# Nanobody substitutions against a Cyanobacteriota nucleotidyltransferase

The target was a nucleotidyltransferase from Cyanobacteriota.

Target sequence: MIDQATIYQRLNLTPEQLADFCKQHHILELSLFGSILRDDFRAESDVDVMVQFHPDAHPTFSTLDDMETELKTLFDRDVDLITRKGIEASRNHLRRHNILSSAQVIYGTRSTVSTGHAPISRTDHDLHSSVHQKSVSE

Starting nanobody, numbered sequentially like the target: QVQLVESGGGLVQPRGSLRLSCAASGFTFPPLAMSWYRQAPGKEREMVSTINLIKGSPNYSDSVKGRFTISRDNAKNTVYLHMNSLKPEDTAVYYCNALLFGKNPWGQGTQVTVSS

This is the structural model for those sequences.
């Protein structure tokens, strides 16, 4: 697990900026995965983001497009945005396992930000969603 | 409640200069970016310039590179478009746009007319 201060430095971002984004979009939990968590991360690297919406949220296809545009601007780089429900429903079992086991929470109840020391805990719901999340089919 | 107020438009002669202003207010979070677009009669609205307000990096369309400069005053939540070497084809209504979390508001527009 990489130090969260290093992640925020790599993104040139404050925790408050990320929290504001998440609150506006009713995000319960935001995690990162991929190269942002590794030593091979570069200035031009894309950022891989996974979000879990609050149960009350009603995201549309345009919601996800808007979020991606905002994150690209906020991080000043390309962003690959997925939902937790989308990846949990993926038929690519290896990719699903690799993402869910390696993703690091940086916003939410499972965050290890300075005030939170609780172990990561998440709902193991496998319920599929009809939201506009593209399923990975390989 | 988010407001973008453009000003500074007007009539100018070819090769003249003009400065547009866009003052932003009424938001809980600062904008991530602010942009200038323009629309000439009978044409589609096109991007002119964008500034990322997190990083400070500007971007320009090819048609205005080297002639127009976008700048900002963070204390006033205002961006400027400094237009130099104006041409008749720059005649358009110029619109300010802001990117906020969950919102993408537009200003009312300001007319720029370059006499032919």

All structures and binding outcomes here were predicted from modeled complexes, and none was measured.

## The CDR2 and CDR3 contacts

The first variant combined Ala33Met, Lys55Arg, Leu99Gln and Leu100Phe in the binder. Lys55 had rested against target Asp76 and Leu99 against target Thr69, Glu70 and Thr73, while Ala33 and Leu100 grazed that same helix. The starting design was predicted to remain much the better binder. The variant had no reliable pose. A polar Gln99 may have weakened the packing, but no single substitution could be blamed.

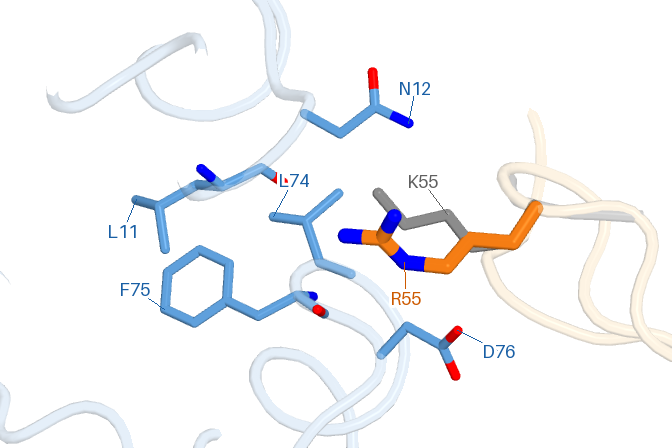
Lys55Arg overlaid on the earlier pose, with the old side chain gray, the new one orange and target Leu11, Asn12, Leu74 and Asp76 blue. These views use one predicted model apiece and draw its polar contacts as dashes; the description keeps to bonds found in a majority of the models.

Phe101Leu removed a binder ring that lay against target Asp20, Phe21, Gln24, Glu70 and Leu74. Its predicted standing was far below the starting design. No dependable pose emerged, suggesting that this version of the binder needed the ring to span the two target helices.

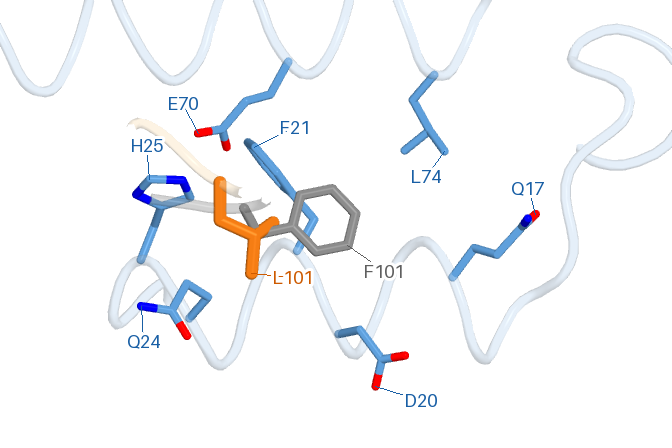
Phe101Leu overlaid on the earlier pose, beside target Asp20, Phe21, Gln24, Glu70 and Leu74.

Ser57Lys replaced a CDR2 serine that had no lasting target contact. With it in place, predicted binding rose, and this variant became the working design. Lys57 formed a salt bridge with target Asp76, and its reach and positive charge probably explained the gain. Binder Lys55 also gained a hydrogen bond to the backbone of target Leu74, while binder Leu32 lost contact with target Thr73.

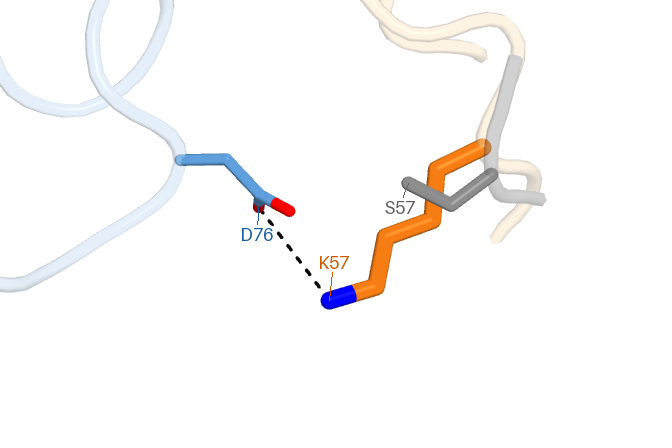
Ser57Lys beside target Asp76.

Lys103Gly removed a CDR3 side chain that only brushed target Glu70. Per the model, it probably lowered affinity, and it was not kept. Gly103 made no persistent contact. Losing a positive charge near the glutamate, or loosening the loop, may have been the cost.

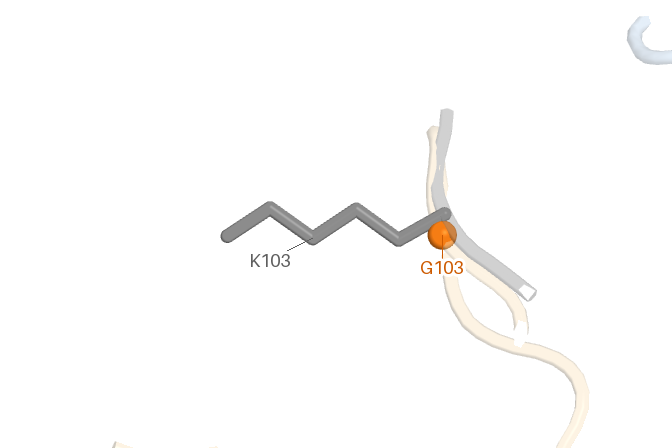
Lys103Gly, with no target residue close enough to draw.

## The loops around target Glu70, Thr73 and Leu74

Asn52Asp, Lys57Gln, Leu99Ser and Gly102Asn came together. Binder Asn52 had hydrogen-bonded to the backbone of target Thr73, Lys57 had paired with target Asp76, Leu99 had lain along the Glu70 helix, and Gly102 had made a backbone hydrogen bond to target Glu70. The working design was predicted to stay far ahead. The variant could not be placed reliably. Removing a positive charge and adding a negative one plausibly suited this acidic surface poorly.

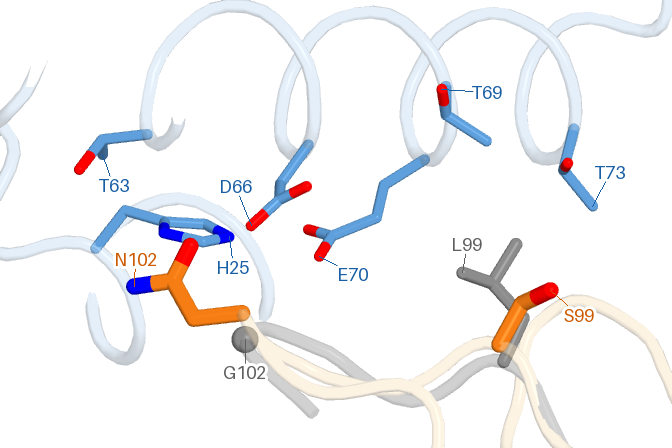
Leu99Ser and Gly102Asn overlaid on the earlier pose, near target Thr69, Glu70 and Thr73.

The next variant carried Phe29Leu, Leu32Phe, Leu100Tyr and Phe101Val. Binder Phe29 had touched target Asp20, Leu32 and more faintly Leu100 had met target Glu70, and Phe101 had bridged both helices. The set's computed standing was far below the working design. Its pose was uncertain, though a short, branched valine may have left the space at position 101 underfilled.

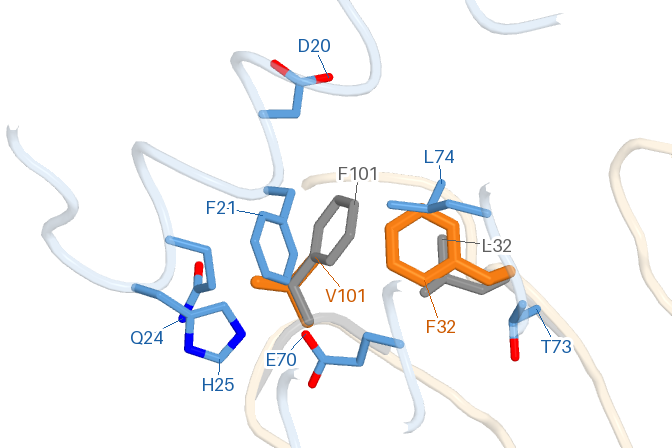
Phe101Val and Leu32Phe overlaid on the earlier pose, near target Phe21, Glu70 and Leu74.

Asn52His, Lys55Ser, Leu99Ile and Gly102Ala altered three contacts with target Glu70 and Thr73, plus a lysine that hydrogen-bonded to the backbones of target Leu11, Asn12 and Leu74. With these in place, predicted binding fell sharply. No convincing complex formed. Serine was probably too short to reach the lysine's partners, although its effect was not isolated.

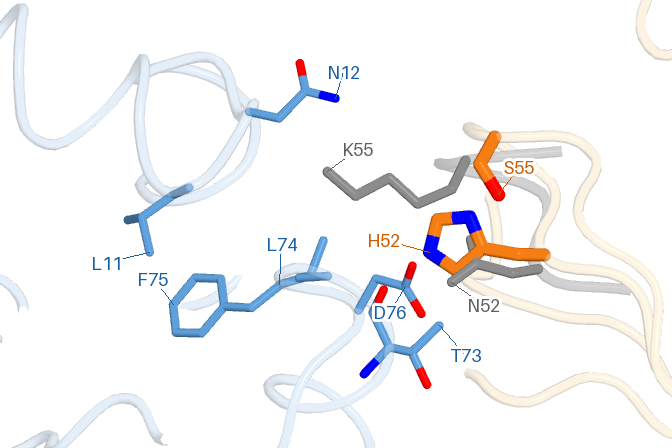
Lys55Ser and Asn52His overlaid on the earlier pose, near target Leu11, Asn12, Thr73 and Leu74.

Phe29Leu, Lys55Arg, Leu100Asn and Gly102Ala changed the same lysine, along with binder residues facing target Asp20 and Glu70. Per the model, affinity probably dropped a long way. The pose was again unresolved. Arginine kept the charge, but its broad tip may have fitted the backbone site badly, or alanine may have strained CDR3.

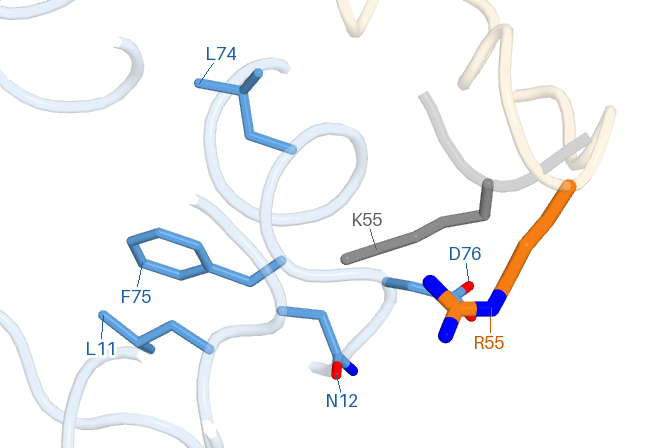
Lys55Arg near target Leu11, Asn12, Leu74 and Asp76.

Leu32Tyr, Leu99Ile, Leu100Ile and Gly102Thr replaced four binder residues that all touched target Glu70, Leu100 only lightly. The working design was predicted to remain the better binder by far. The model found no trustworthy placement. Three side chains branched close to the backbone may have distorted CDR3.

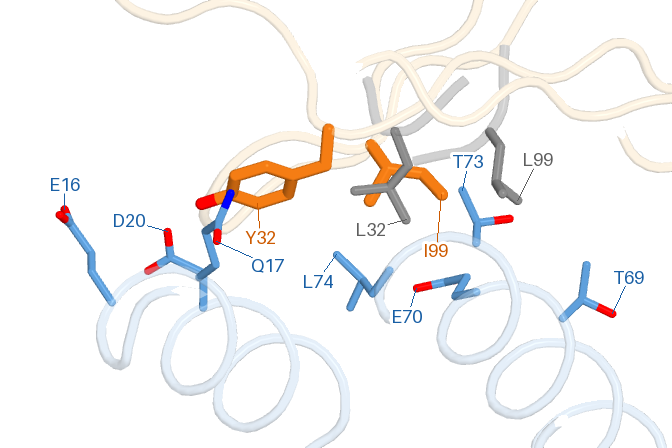
Leu32Tyr and Leu99Ile near target Thr69, Glu70, Thr73 and Leu74.

Ile54Leu, Lys57Arg, Leu100Asn and Gly102Gln followed. Binder Ile54 had leaned on target Leu74, Lys57 had held the salt bridge, and the other two had faced target Glu70. The set's predicted standing was far beneath the working design. No firm pose explained why, but the CDR2 substitutions were chemically mild, so suspicion fell on the CDR3 pair.

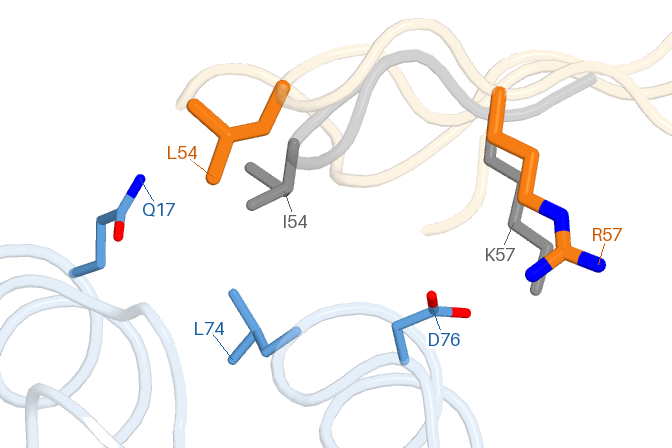
Lys57Arg and Ile54Leu overlaid on the earlier pose, near target Gln17, Leu74 and Asp76.

Leu32Tyr, Asn52Leu, Leu99Arg and Gly102Ser changed the binder residues gripping target Thr69, Glu70 and Thr73. With them in place, modeled binding fell steeply. The new contacts could not be established. Leucine's side chain cannot hydrogen-bond as asparagine's can, and Arg99 may have packed poorly despite the nearby negative charge.

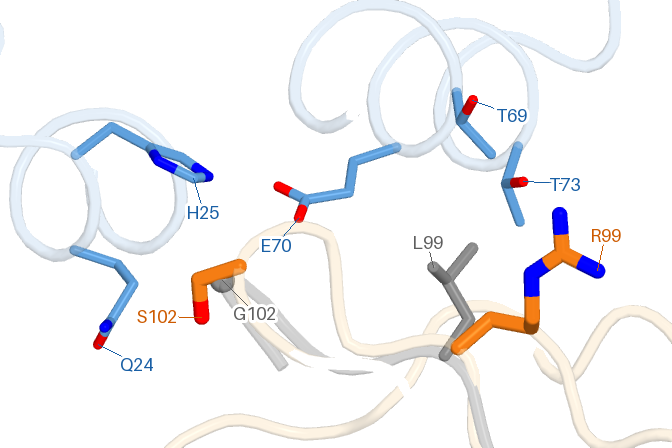
Leu99Arg and Gly102Ser overlaid on the earlier pose, near target Thr69, Glu70 and Thr73.

Phe29His, Leu32Tyr, Lys57Asn and Leu100Tyr altered contacts with target Asp20, Glu70 and Asp76. According to the model, they probably reduced affinity greatly, leaving Ser57Lys the only substitution carried forward so far. The variant lacked a credible pose, perhaps because Asn57 could not form the salt bridge or the tyrosines crowded the interface.

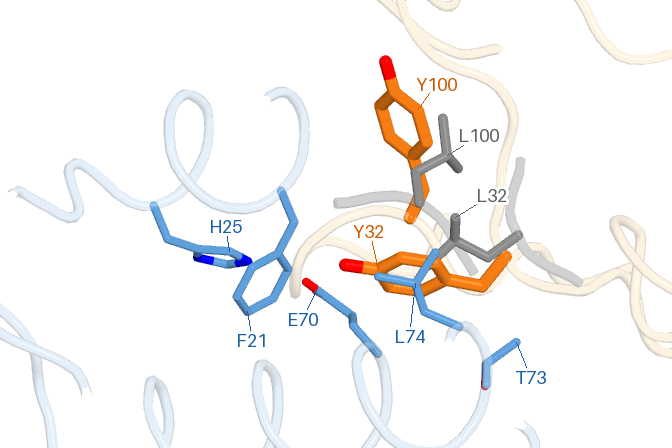
Leu32Tyr and Leu100Tyr overlaid on the earlier pose, near target Phe21, Glu70 and Leu74.

## CDR1 and CDR3 beside target Asp20, Phe21 and Gln24

Phe29Gly, Pro30Thr, Pro58Ile and Phe101Leu were combined next. Binder Phe29 had touched target Asp20, and Phe101 had touched target Asp20, Phe21, Gln24 and Leu74. Neither proline had a stable contact. The variant was predicted to outperform the working design, and it took over that role. Leu101 kept the ring's contacts except target Leu74, while Gly29, Thr30 and Ile58 made no lasting ones. Binder Leu32 regained target Thr73, and binder Lys55 settled against target Asn12. Since Phe101Leu alone had fared badly in the starting design, the other differences may have let the loops seat in a way that suited leucine.

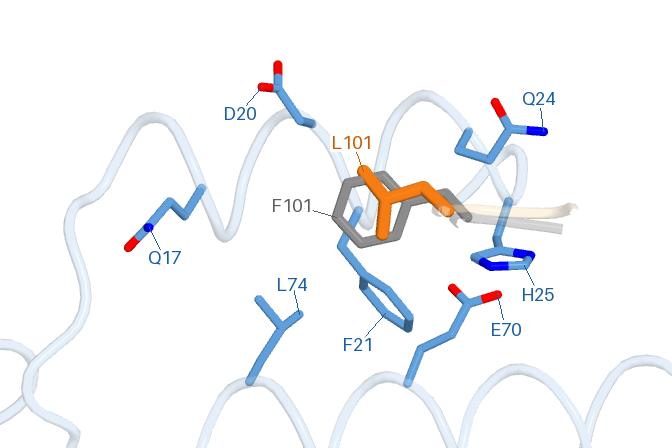
Phe101Leu beside target Asp20, Phe21, Gln24 and Leu74.

Leu100His replaced a CDR3 leucine that just skimmed target Glu70. Its predicted standing was below the new working design. Histidine skimmed the same residue, so the contacts did not explain the loss.

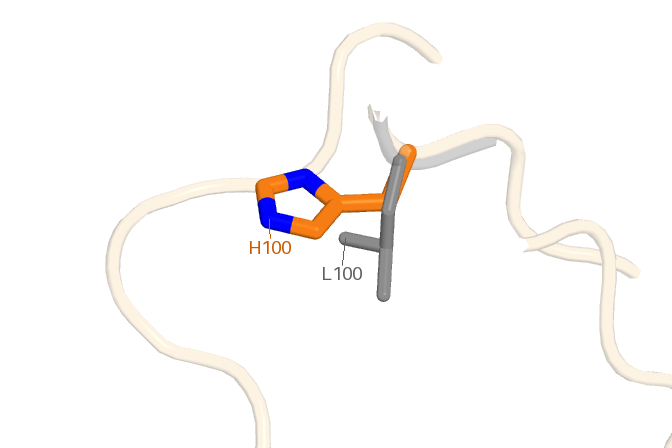
Leu100His, with no target residue near enough to draw.

Leu101Phe restored the ring where the binder's leucine met target Asp20, Phe21 and Gln24. With it in place, predicted binding fell, so leucine stayed. The ring added contacts with target Glu70 and Leu74, but binder Leu32 lost its own contact with Leu74. In this background the larger side chain may have displaced its neighbor, so touching more of the target did not help.

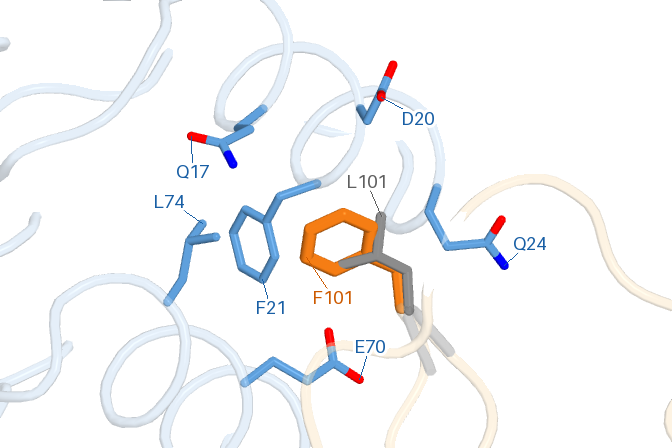
Leu101Phe beside target Asp20, Phe21, Gln24, Glu70 and Leu74.

Gly102Tyr put a large side chain on the CDR3 residue that made a backbone hydrogen bond to target Glu70. Per the model, it probably lowered affinity severely. Tyr102 lay against target Gln24, and the hydrogen bond was gone. Glycine likely allowed the backbone its close approach, which might also have mattered in the earlier variants that replaced it.

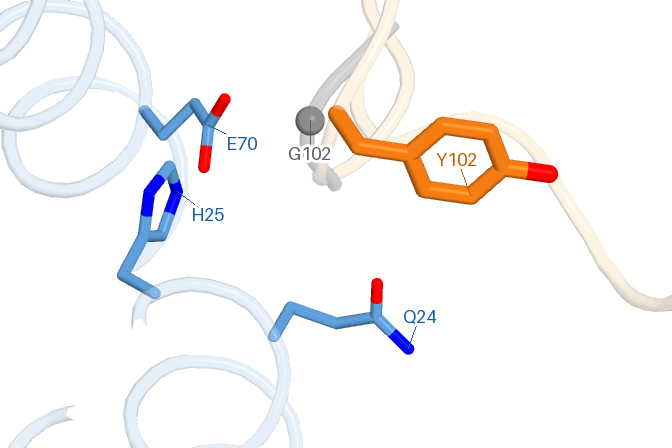
Gly102Tyr near target Gln24, His25 and Glu70.

Leu101Gly removed the binder side chain resting on target Asp20, Phe21 and Gln24. The working design was predicted to remain much the stronger binder. Gly101 only grazed target Gln24, His25 and Glu70, while binder Leu32 and Leu99 lost target Thr73 and Thr69, respectively. Hydrophobic bulk here apparently helped to seat the wider interface.

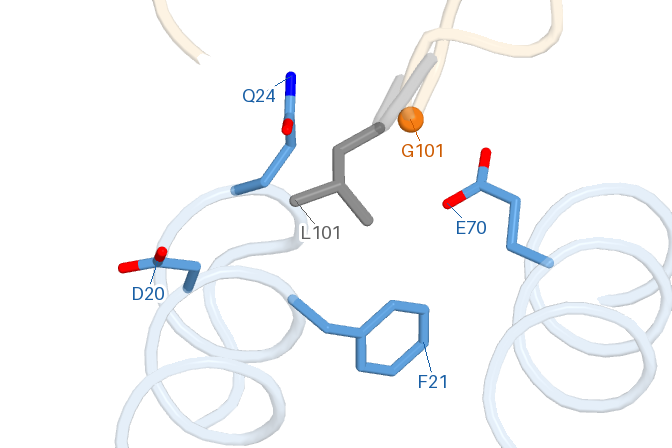
Leu101Gly near target Asp20, Phe21, Gln24 and Glu70.

## The whole interface

The best design carried Phe29Gly, Pro30Thr, Ser57Lys, Pro58Ile and Phe101Leu. It was predicted to bind far better than the starting nanobody, and its interface was modeled with confidence.

Final sequence: QVQLVESGGGLVQPRGSLRLSCAASGFTGTPLAMSWYRQAPGKEREMVSTINLIKGKINYSDSVKGRFTISRDNAKNTVYLHMNSLKPEDTAVYYCNALLLGKNPWGQGTQVTVSS

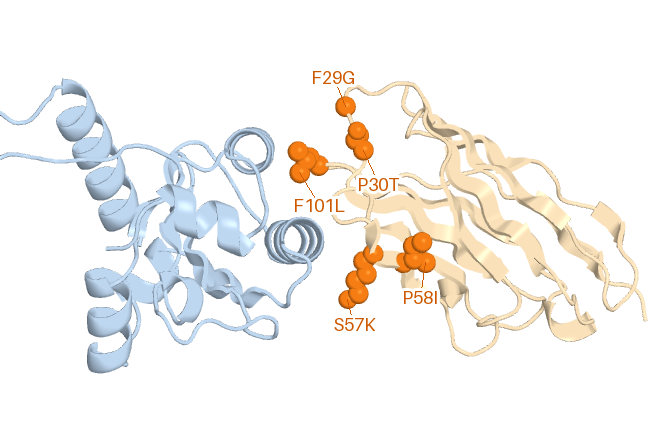
The final complex, with the target pale blue, the binder pale orange and side chains that differ from the start as orange spheres.

In CDR2, the predictions favored long, positive side chains: Lys57 paired with target Asp76, and Lys55 bonded to the backbones of target Leu11, Asn12 and Leu74. Along the target's Glu70 helix they favored aliphatic Leu32 and Leu99 and hydrogen-bonding Asn52, although these three and Lys55 were only ever changed in groups.

Binder position 101 needed a sizeable hydrophobic side chain against target Asp20, Phe21 and Gln24, with phenylalanine preferred in the starting background and leucine in the final one. Position 102 did best as glycine, bonded through its backbone to target Glu70. The predictions argued against adding bulk at 102, stripping the side chain from 101, or assuming that binder residues with faint contacts, such as Leu100 and Lys103, were free to change.